# A helical minibinder against a Spo0B C-terminal domain-containing protein

The starting design is a 68-residue minibinder, two helices joined by a loop, lying against a largely helical Spo0B C-terminal domain-containing protein from Robertmurraya.

Target sequence: MKKDWTTVELLSHSRHDWLNKVQLIKGNLSLHKYDRVNEIIQEIVIEAQNEARLSQLHTPQLAALFLTCNWNNFSFQVDYEVLEASTDNQNIINDSIALNWITLFFECLQQNVQEFAENHLSITIDRQQKAACFFFDFRGIIKNRTGLEEFFKRKETLIEVIVHECSEQEFSLQVFLPYEE

Starting binder: MRRDRDDGRELLEAYLENSERYIREILRYIREAARSGDDSDDLREIVRRLERADERLAERRREFRRRR

A model of the two together, with the target as the first chain:
């Protein structure tokens, strides 16, 4: 997994994505397809709001991982959503601990999913009262379920993992990381 | 020497600033179309939606910068 992105590399990937959106908007505007333009704008707004909420976690290394992870050659695609905080946003999430656990999880997942299958990992991030909760929902083909189950059972002093489902085609789990004092 | 390894905060700031630049470029383009087109009411609603989003994003970026 690539972990040492430069600003130039990141902006190069981001520019290509943006230029595609700009071209679609210009084309649909010239054809007076305003419903299509509105759909594209709605998607841009939703994605931008999600990225802004990601920055509000104040975990910049973890944020960079989420922004770049799909540019790796993983056998799975990642979607993430950061929920609006319902409480005071003075809670401190340990960036290094979250980054390390999720990096190891992505590496473990890559080793244990079927290559060239349609694999999708959904991550929901919820800033709860006492901890940040990361909800993971995977759908696809798991070639080595035992390897994943062993990873989920690993004991981490600061992290609690609750597995809700684990089969050969899906898993779901919650990972709790208590806030720093 | 450090240009090969940027920290996460620098990357995140660059990513958000770049997104803001493109959103504002799209706004300029749609505003111009609204001034010269027949369907200006539809385009003005799109502009208002995007302007509100840009304002909220700008506020969140200021909050991010203030805390660190």
């Amino acid at each position: 997994m690539k972990k040492d992105w430069t600003t130039v590399e990141l902006l190069s990937h981001s520019r290509h994505d943006w230029l595609n959106k700009v071209q679609l908007i210009k084309g649909n505007l010239s054809l007076h397809k305003y419903d299509r333009v509105n759909e594209i704008i709605q998607e841009i707004v939703i994605e931008a709001q999600n990225e802004a909420r990601l920055s509000q976690l104040h975990t910049p290394q973890l944020a960079a991982l989420f922004l770049t992870c799909n540019w790796n050659n993983f056998s799975f695609q990642v979607d993430y959503e950061v929920l609006e905080a319902s409480t005071d946003n003075q809670n401190i999430i340990n960036d290094s601990i979250a980054l390390n656990w999720i990096t190891l999880f992505f590496e473990c997942l890559q080793q244990n999913v079927q290559e060239f299958a349609e694999n999708h990992l959904s991550i929901t991030i919820d800033r709860q009262q006492k901890a940040a909760c990361f909800f993971f929902d995977f759908r696809g083909i798991i070639k080595n379920r035992t390897g994943l189950e062993e990873f989920f059972k690993r004991k981490e002093t600061l992290i609690e993992v609750i597995v809700h489902e684990c089969s050969e085609q899906e898993f779901s789990l919650q990972v709790f990381l208590p806030y720093e004092e | 020497m450090r240009r090969d390894r940027d920290d996460g905060r620098e990357l995140l700031e660059a990513y958000l600033e770049n997104s803001e630049r493109y959103i504002r470029e799209i706004l300029r383009y749609i505003r111009e179309a609204a001034r010269s087109g027949d369907d200006s009411d539809d385009l003005r609603e799109i502009v208002r939606r995007l302007e509100r989003a840009d304002e909220r994003l700008a506020e969140r970026r200021r909050e991010f910068r203030r805390r660190r």

The binder's first helix runs past the target's L10, E51, W18 and V22, and its second returns along Y34, I41, V45 and A52. All structures and mutation effects here are computed predictions, not measurements. Each variant is built from and compared with the working design, the best so far. Mutations always refer to the binder.

## The two helices and their ends

What does G8L+R9K+L57Y do across the two helices? It makes a far poorer predicted binder and is dropped. L8 presses against the target's P60 and Q61, while K9 loses arginine's contact with P60. Y57 trades the target's A52 for A48 and a hydrogen bond to E51. The added bulk may displace the binder, but no single mutation can be blamed.

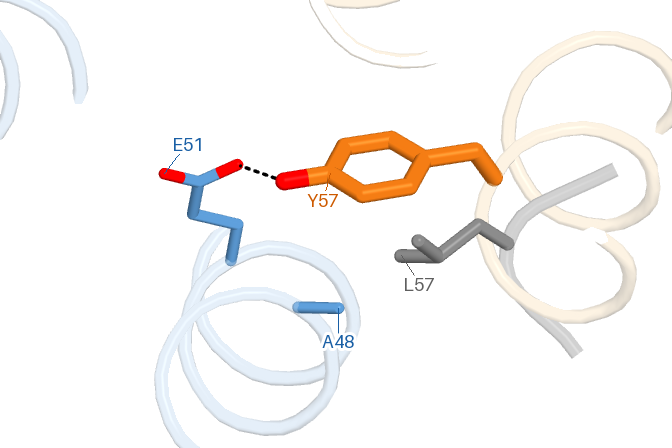
L57Y by the target's A48 and E51, with the old binder laid onto the new pose, the old side chain gray, the new one orange and target residues blue. In every panel, a dashed line is a polar contact in that particular model; a bond that most other predictions lack is treated as absent in the text.

How does R3V+E63A fare near the chain's ends? Predicted binding is about the same, so the starting design stays. Neither residue at position 3 holds a steady contact, and A63 gives up only a glancing approach to the target's Q56 and H58.

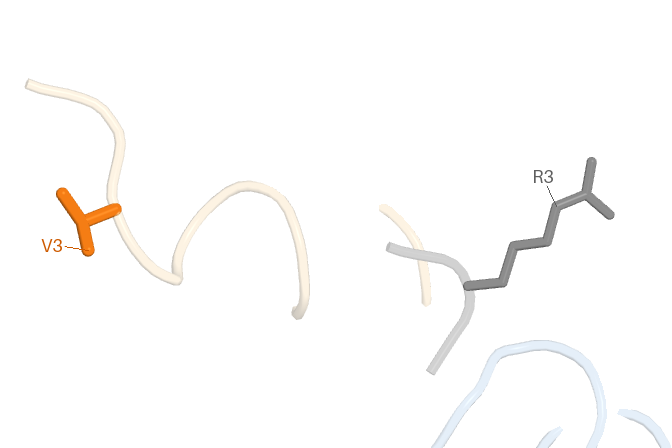
R3V, with the old binder laid onto the new pose and no target residue close enough to draw.

What follows from I26Q+D39E+R60K, which spans both helices and the loop? This is a much poorer predicted binder, and it is discarded. It cannot be placed reliably, so its contacts are unknown. Previously, I26 lay against the target's W18, V22 and I25, D39 against Y34, and R60 against A52 and Q56. Polar glutamine on that hydrophobic patch is a plausible cause, though untested alone.

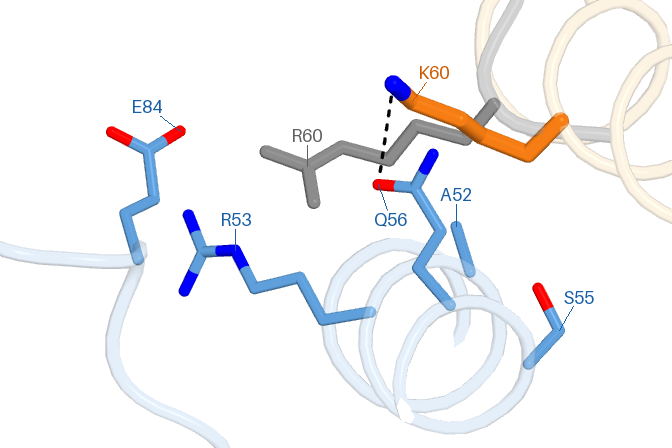
R60K with the target's A52, R53, S55, Q56 and E84.

And I30A+R49K+R67E? The result is a poorer predicted binder, also set aside. The small A30 no longer reaches the target's I41, although K49 now touches it. K49 and E67 preserve hydrogen bonds to the target's N38 and H58. Lost hydrophobic contact may matter, as may a new approach between the binder's D42 and the target's like-charged D35.

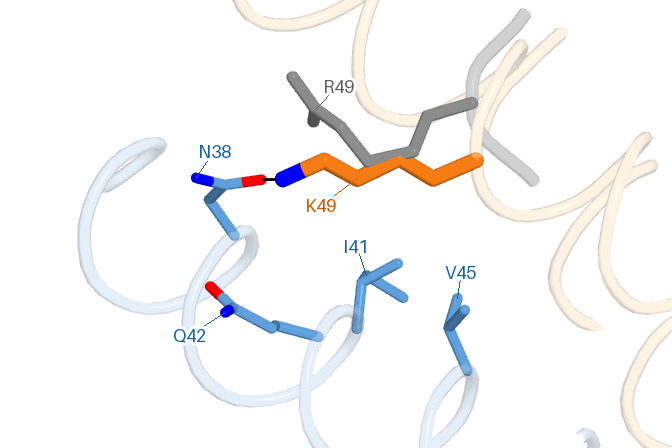
R49K with the target's N38, I41, Q42 and V45.

## The surface around the target's S55

What happens with L12Y+E63L? It yields a poorer predicted binder and is not kept. L12 rested on the target's S55, P60 and A63. Tyrosine shifts toward L54 and L67 and hydrogen-bonds to the backbone of E51, A52 and S55. L63 makes no steady contact. Since alanine was tolerated at 63, an awkward fit of the ring is the likelier explanation.

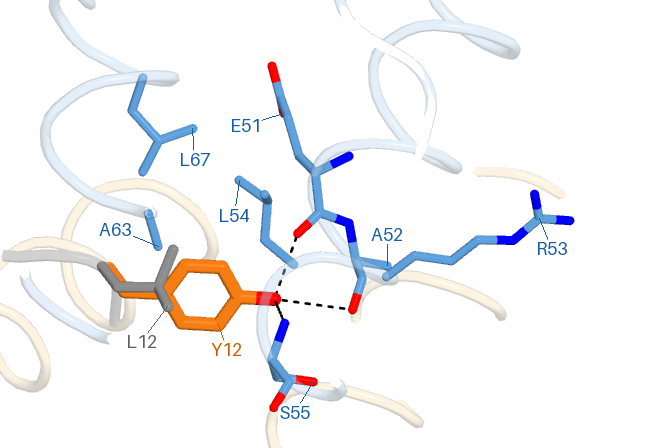
L12Y with the target's E51, A52, L54, S55, A63 and L67.

How does L12Q+Y22F compare? Predicted binding hardly changes, and the working design stands. Q12 touches the target's A63 and L67, suggesting that this site accepts a flexible polar chain. F22, lacking tyrosine's hydroxyl, keeps the target's R15 and W18 and adds L19 and V22.

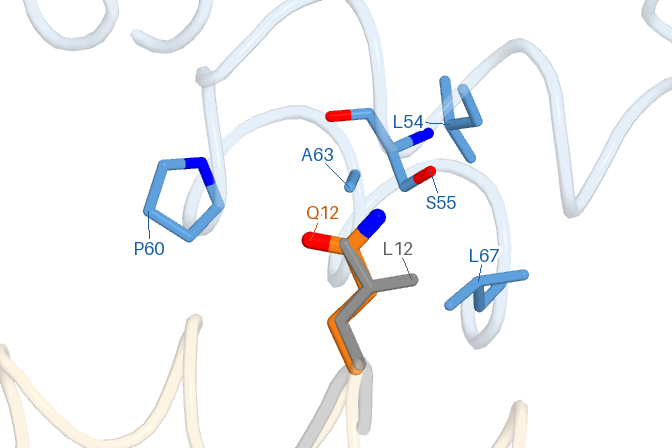
L12Q with the target's L54, S55, P60, A63 and L67.

## The faces around the target's I41 and E51

What is the effect of R5Q+I46F+A53V? The variant is a better predicted binder and becomes the working design. Where R5 had no steady partner, Q5 meets the target's P60 and hydrogen-bonds to D95. F46 retains the target's N38 and I41 and extends to Y34 and V37, while V53 adds A48 to V45. Larger hydrophobic side chains probably cover this face more fully, though the credit belongs to the set.

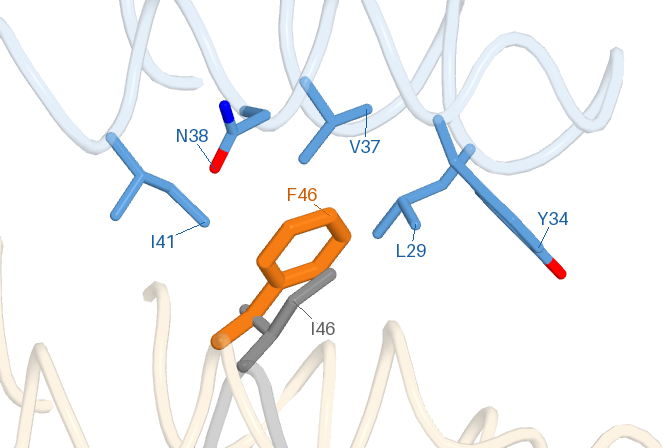
I46F with the target's L29, Y34, V37, N38 and I41.

What about Y15K+E25L on the first helix? This is a better predicted binder, and both mutations are carried forward. K15 keeps tyrosine's contacts with the target's L10, S14 and L67, loses W71, and replaces the hydrogen bond to E51 with a salt bridge. Lysine plausibly suits the site by offering a nonpolar stem and a positive tip. L25 settles on the target's hydrophobic V22, which glutamate only grazed. Either mutation could account for the gain.

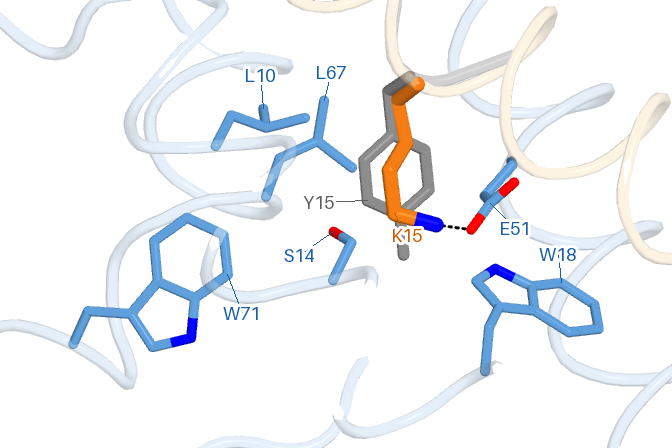
Y15K with the target's L10, S14, W18, E51, L67 and W71.

## The binder's N-terminus and the target's W18 patch

What does D7R+G8S bring? Predicted binding stays level, so neither is adopted. Unlike aspartate, R7 engages the target, touching D4 and hydrogen-bonding to the K3 backbone. S8 sits against the target's P60 and Q61, which is more contact than glycine made, but the binder's D4 loses Q61.

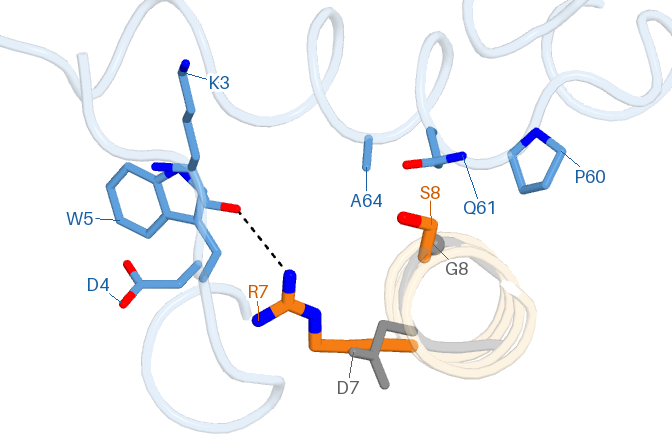
G8S and D7R with the target's K3, D4, W5, P60, Q61 and A64.

Does Y22F+D42Q alter the picture? It is a comparable predicted binder and is not retained. F22 adds the target's R15 and V22 to tyrosine's W18 and L19, while Q42 touches the target's Y34 as aspartate did. Neither the hydroxyl nor the negative charge appears essential.

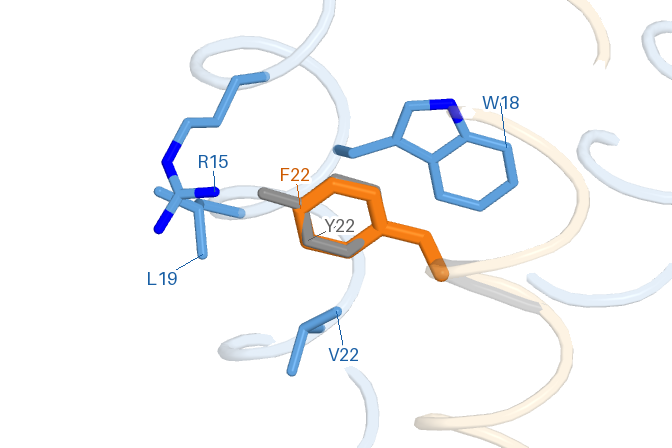
Y22F with the target's R15, W18, L19 and V22.

Where does L11M+N18L+Y22F lead? Predicted binding is again much the same, and the working design is unchanged. M11 matches leucine against the target's W5, T6, T7 and L10. L18 reaches beyond the target's L11 to S14, R15 and W18, and F22 spreads as before. The contacts do not explain why wider coverage brings no gain.

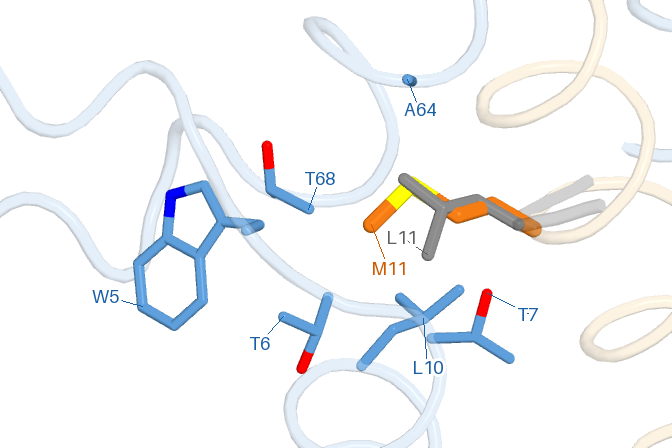
L11M with the target's W5, T6, T7, L10, A64 and T68.

## Along the second helix and across the first

What comes of R60N+R67Q? It is neither a better nor a poorer predicted binder, and is left aside. N60 keeps the target's A52 and exchanges Q56 for a hydrogen bond to S55. Q67 hydrogen-bonds to the target's H58, which arginine only brushed. Neutral polar side chains seem adequate here.

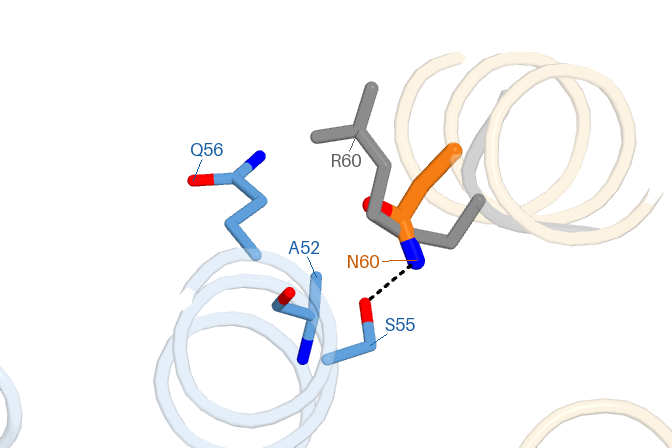
R60N with the target's A52, S55 and Q56.

How does D7R+L50M turn out? It is a far poorer predicted binder and is rejected. R7 only skims the target's K3, D4 and W5, and M50 touches the target's I41 just as leucine did, so the contacts offer little explanation. Because D7R was tolerated alongside G8S, suspicion falls on methionine, which may fit less snugly than branched leucine.

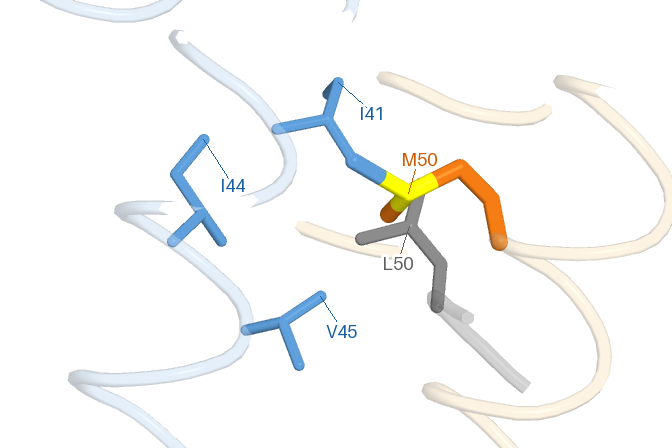
L50M with the target's I41, I44 and V45.

What does S19T+Y22V+Y29R do to the first helix? It produces a much poorer predicted binder, so it is dropped. T19 keeps the hydrogen bond to the target's E51 but leaves W18 for A48. The smaller V22 loses the target's L19, and the binder's I23 and I26 lose W18. R29 replaces tyrosine's packing with a positive charge near the target's K26. Both repulsion and weaker coverage of W18 may contribute.

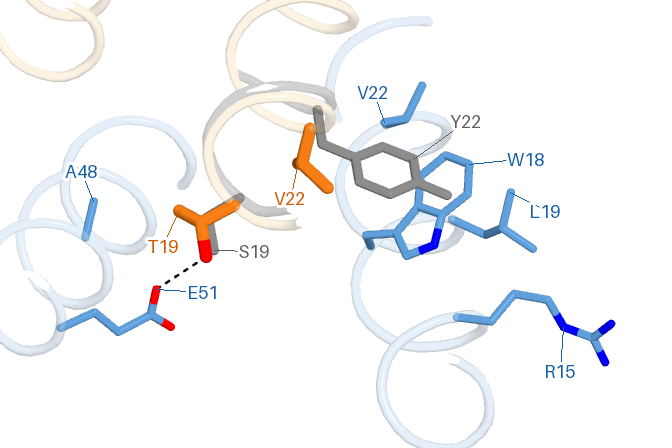
S19T and Y22V with the target's R15, W18, L19, V22, A48 and E51.

And L12M+Y22F? Predicted binding shows no clear change, and the working design remains. M12 adds the target's L54 to leucine's S55 and L67, while F22 adds R15 to W18 and L19. Position 12 again appears to accommodate a flexible chain.

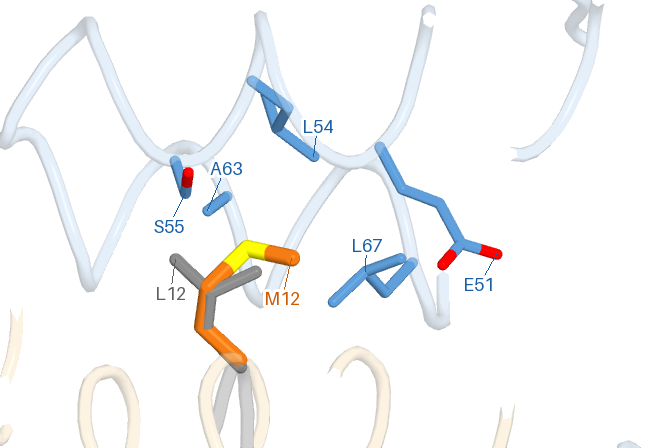
L12M with the target's E51, L54, S55, A63 and L67.

What results from Y29D+R60N? This is a similar predicted binder and is not taken up. D29 makes only faint contact with the target's V22, K26 and L29, while N60 keeps A52 and hydrogen-bonds to S55 and Q56. The ring at 29 seems dispensable, and aspartate avoids placing like charge beside the target's K26.

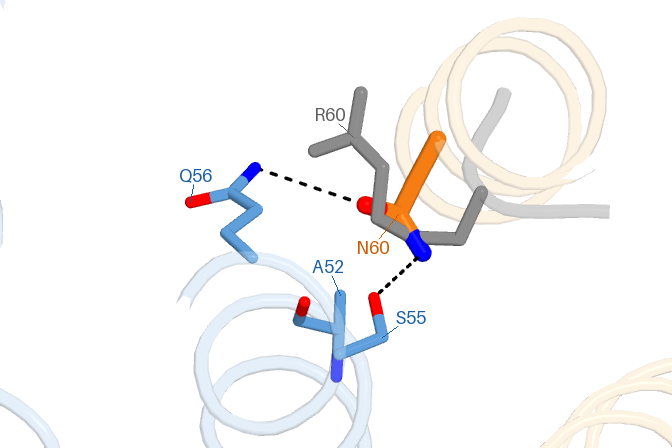
R60N with the target's A52, S55 and Q56.

## The whole interface

The best design carries R5Q+Y15K+E25L+I46F+A53V. It is a far better predicted binder than the start, with a confidently modelled interface.

Final binder: MRRDQDDGRELLEAKLENSERYIRLILRYIREAARSGDDSDDLREFVRRLERVDERLAERRREFRRRR

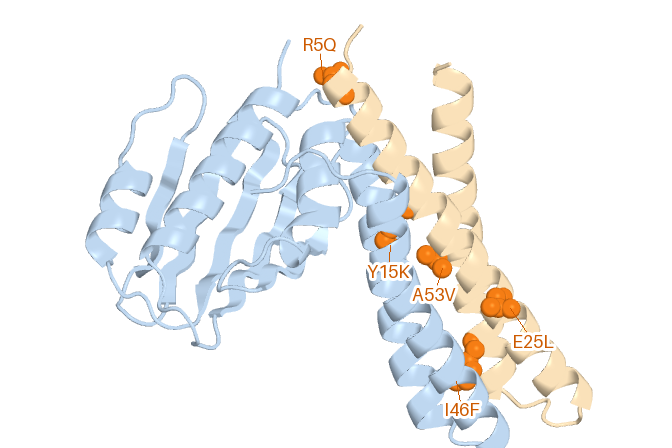
The final complex, with the target pale blue, the binder pale orange and side chains that differ from the start as orange spheres.

The predictions favor hydrophobic coverage of two target patches. Around W18, L19 and V22, the binder uses an aromatic residue at 22 with I23, L25 and I26. Along Y34, I41 and A48, it uses F46, L50, V53 and L57. Binder K15 and S19 supply polar partners for the target's E51, and Q5 lies against P60. Binder positions 11, 12 and 18 allow some variety, and 60 and 67 accept neutral polar residues.

The predictions disfavor variants with bulky residues at 8, tyrosine at 12 or 57, a shrunken side chain at 22 or 30, glutamine at 26, methionine at 50, or positive charge at 29. Each of these came with other mutations, so the individual warnings remain inferences.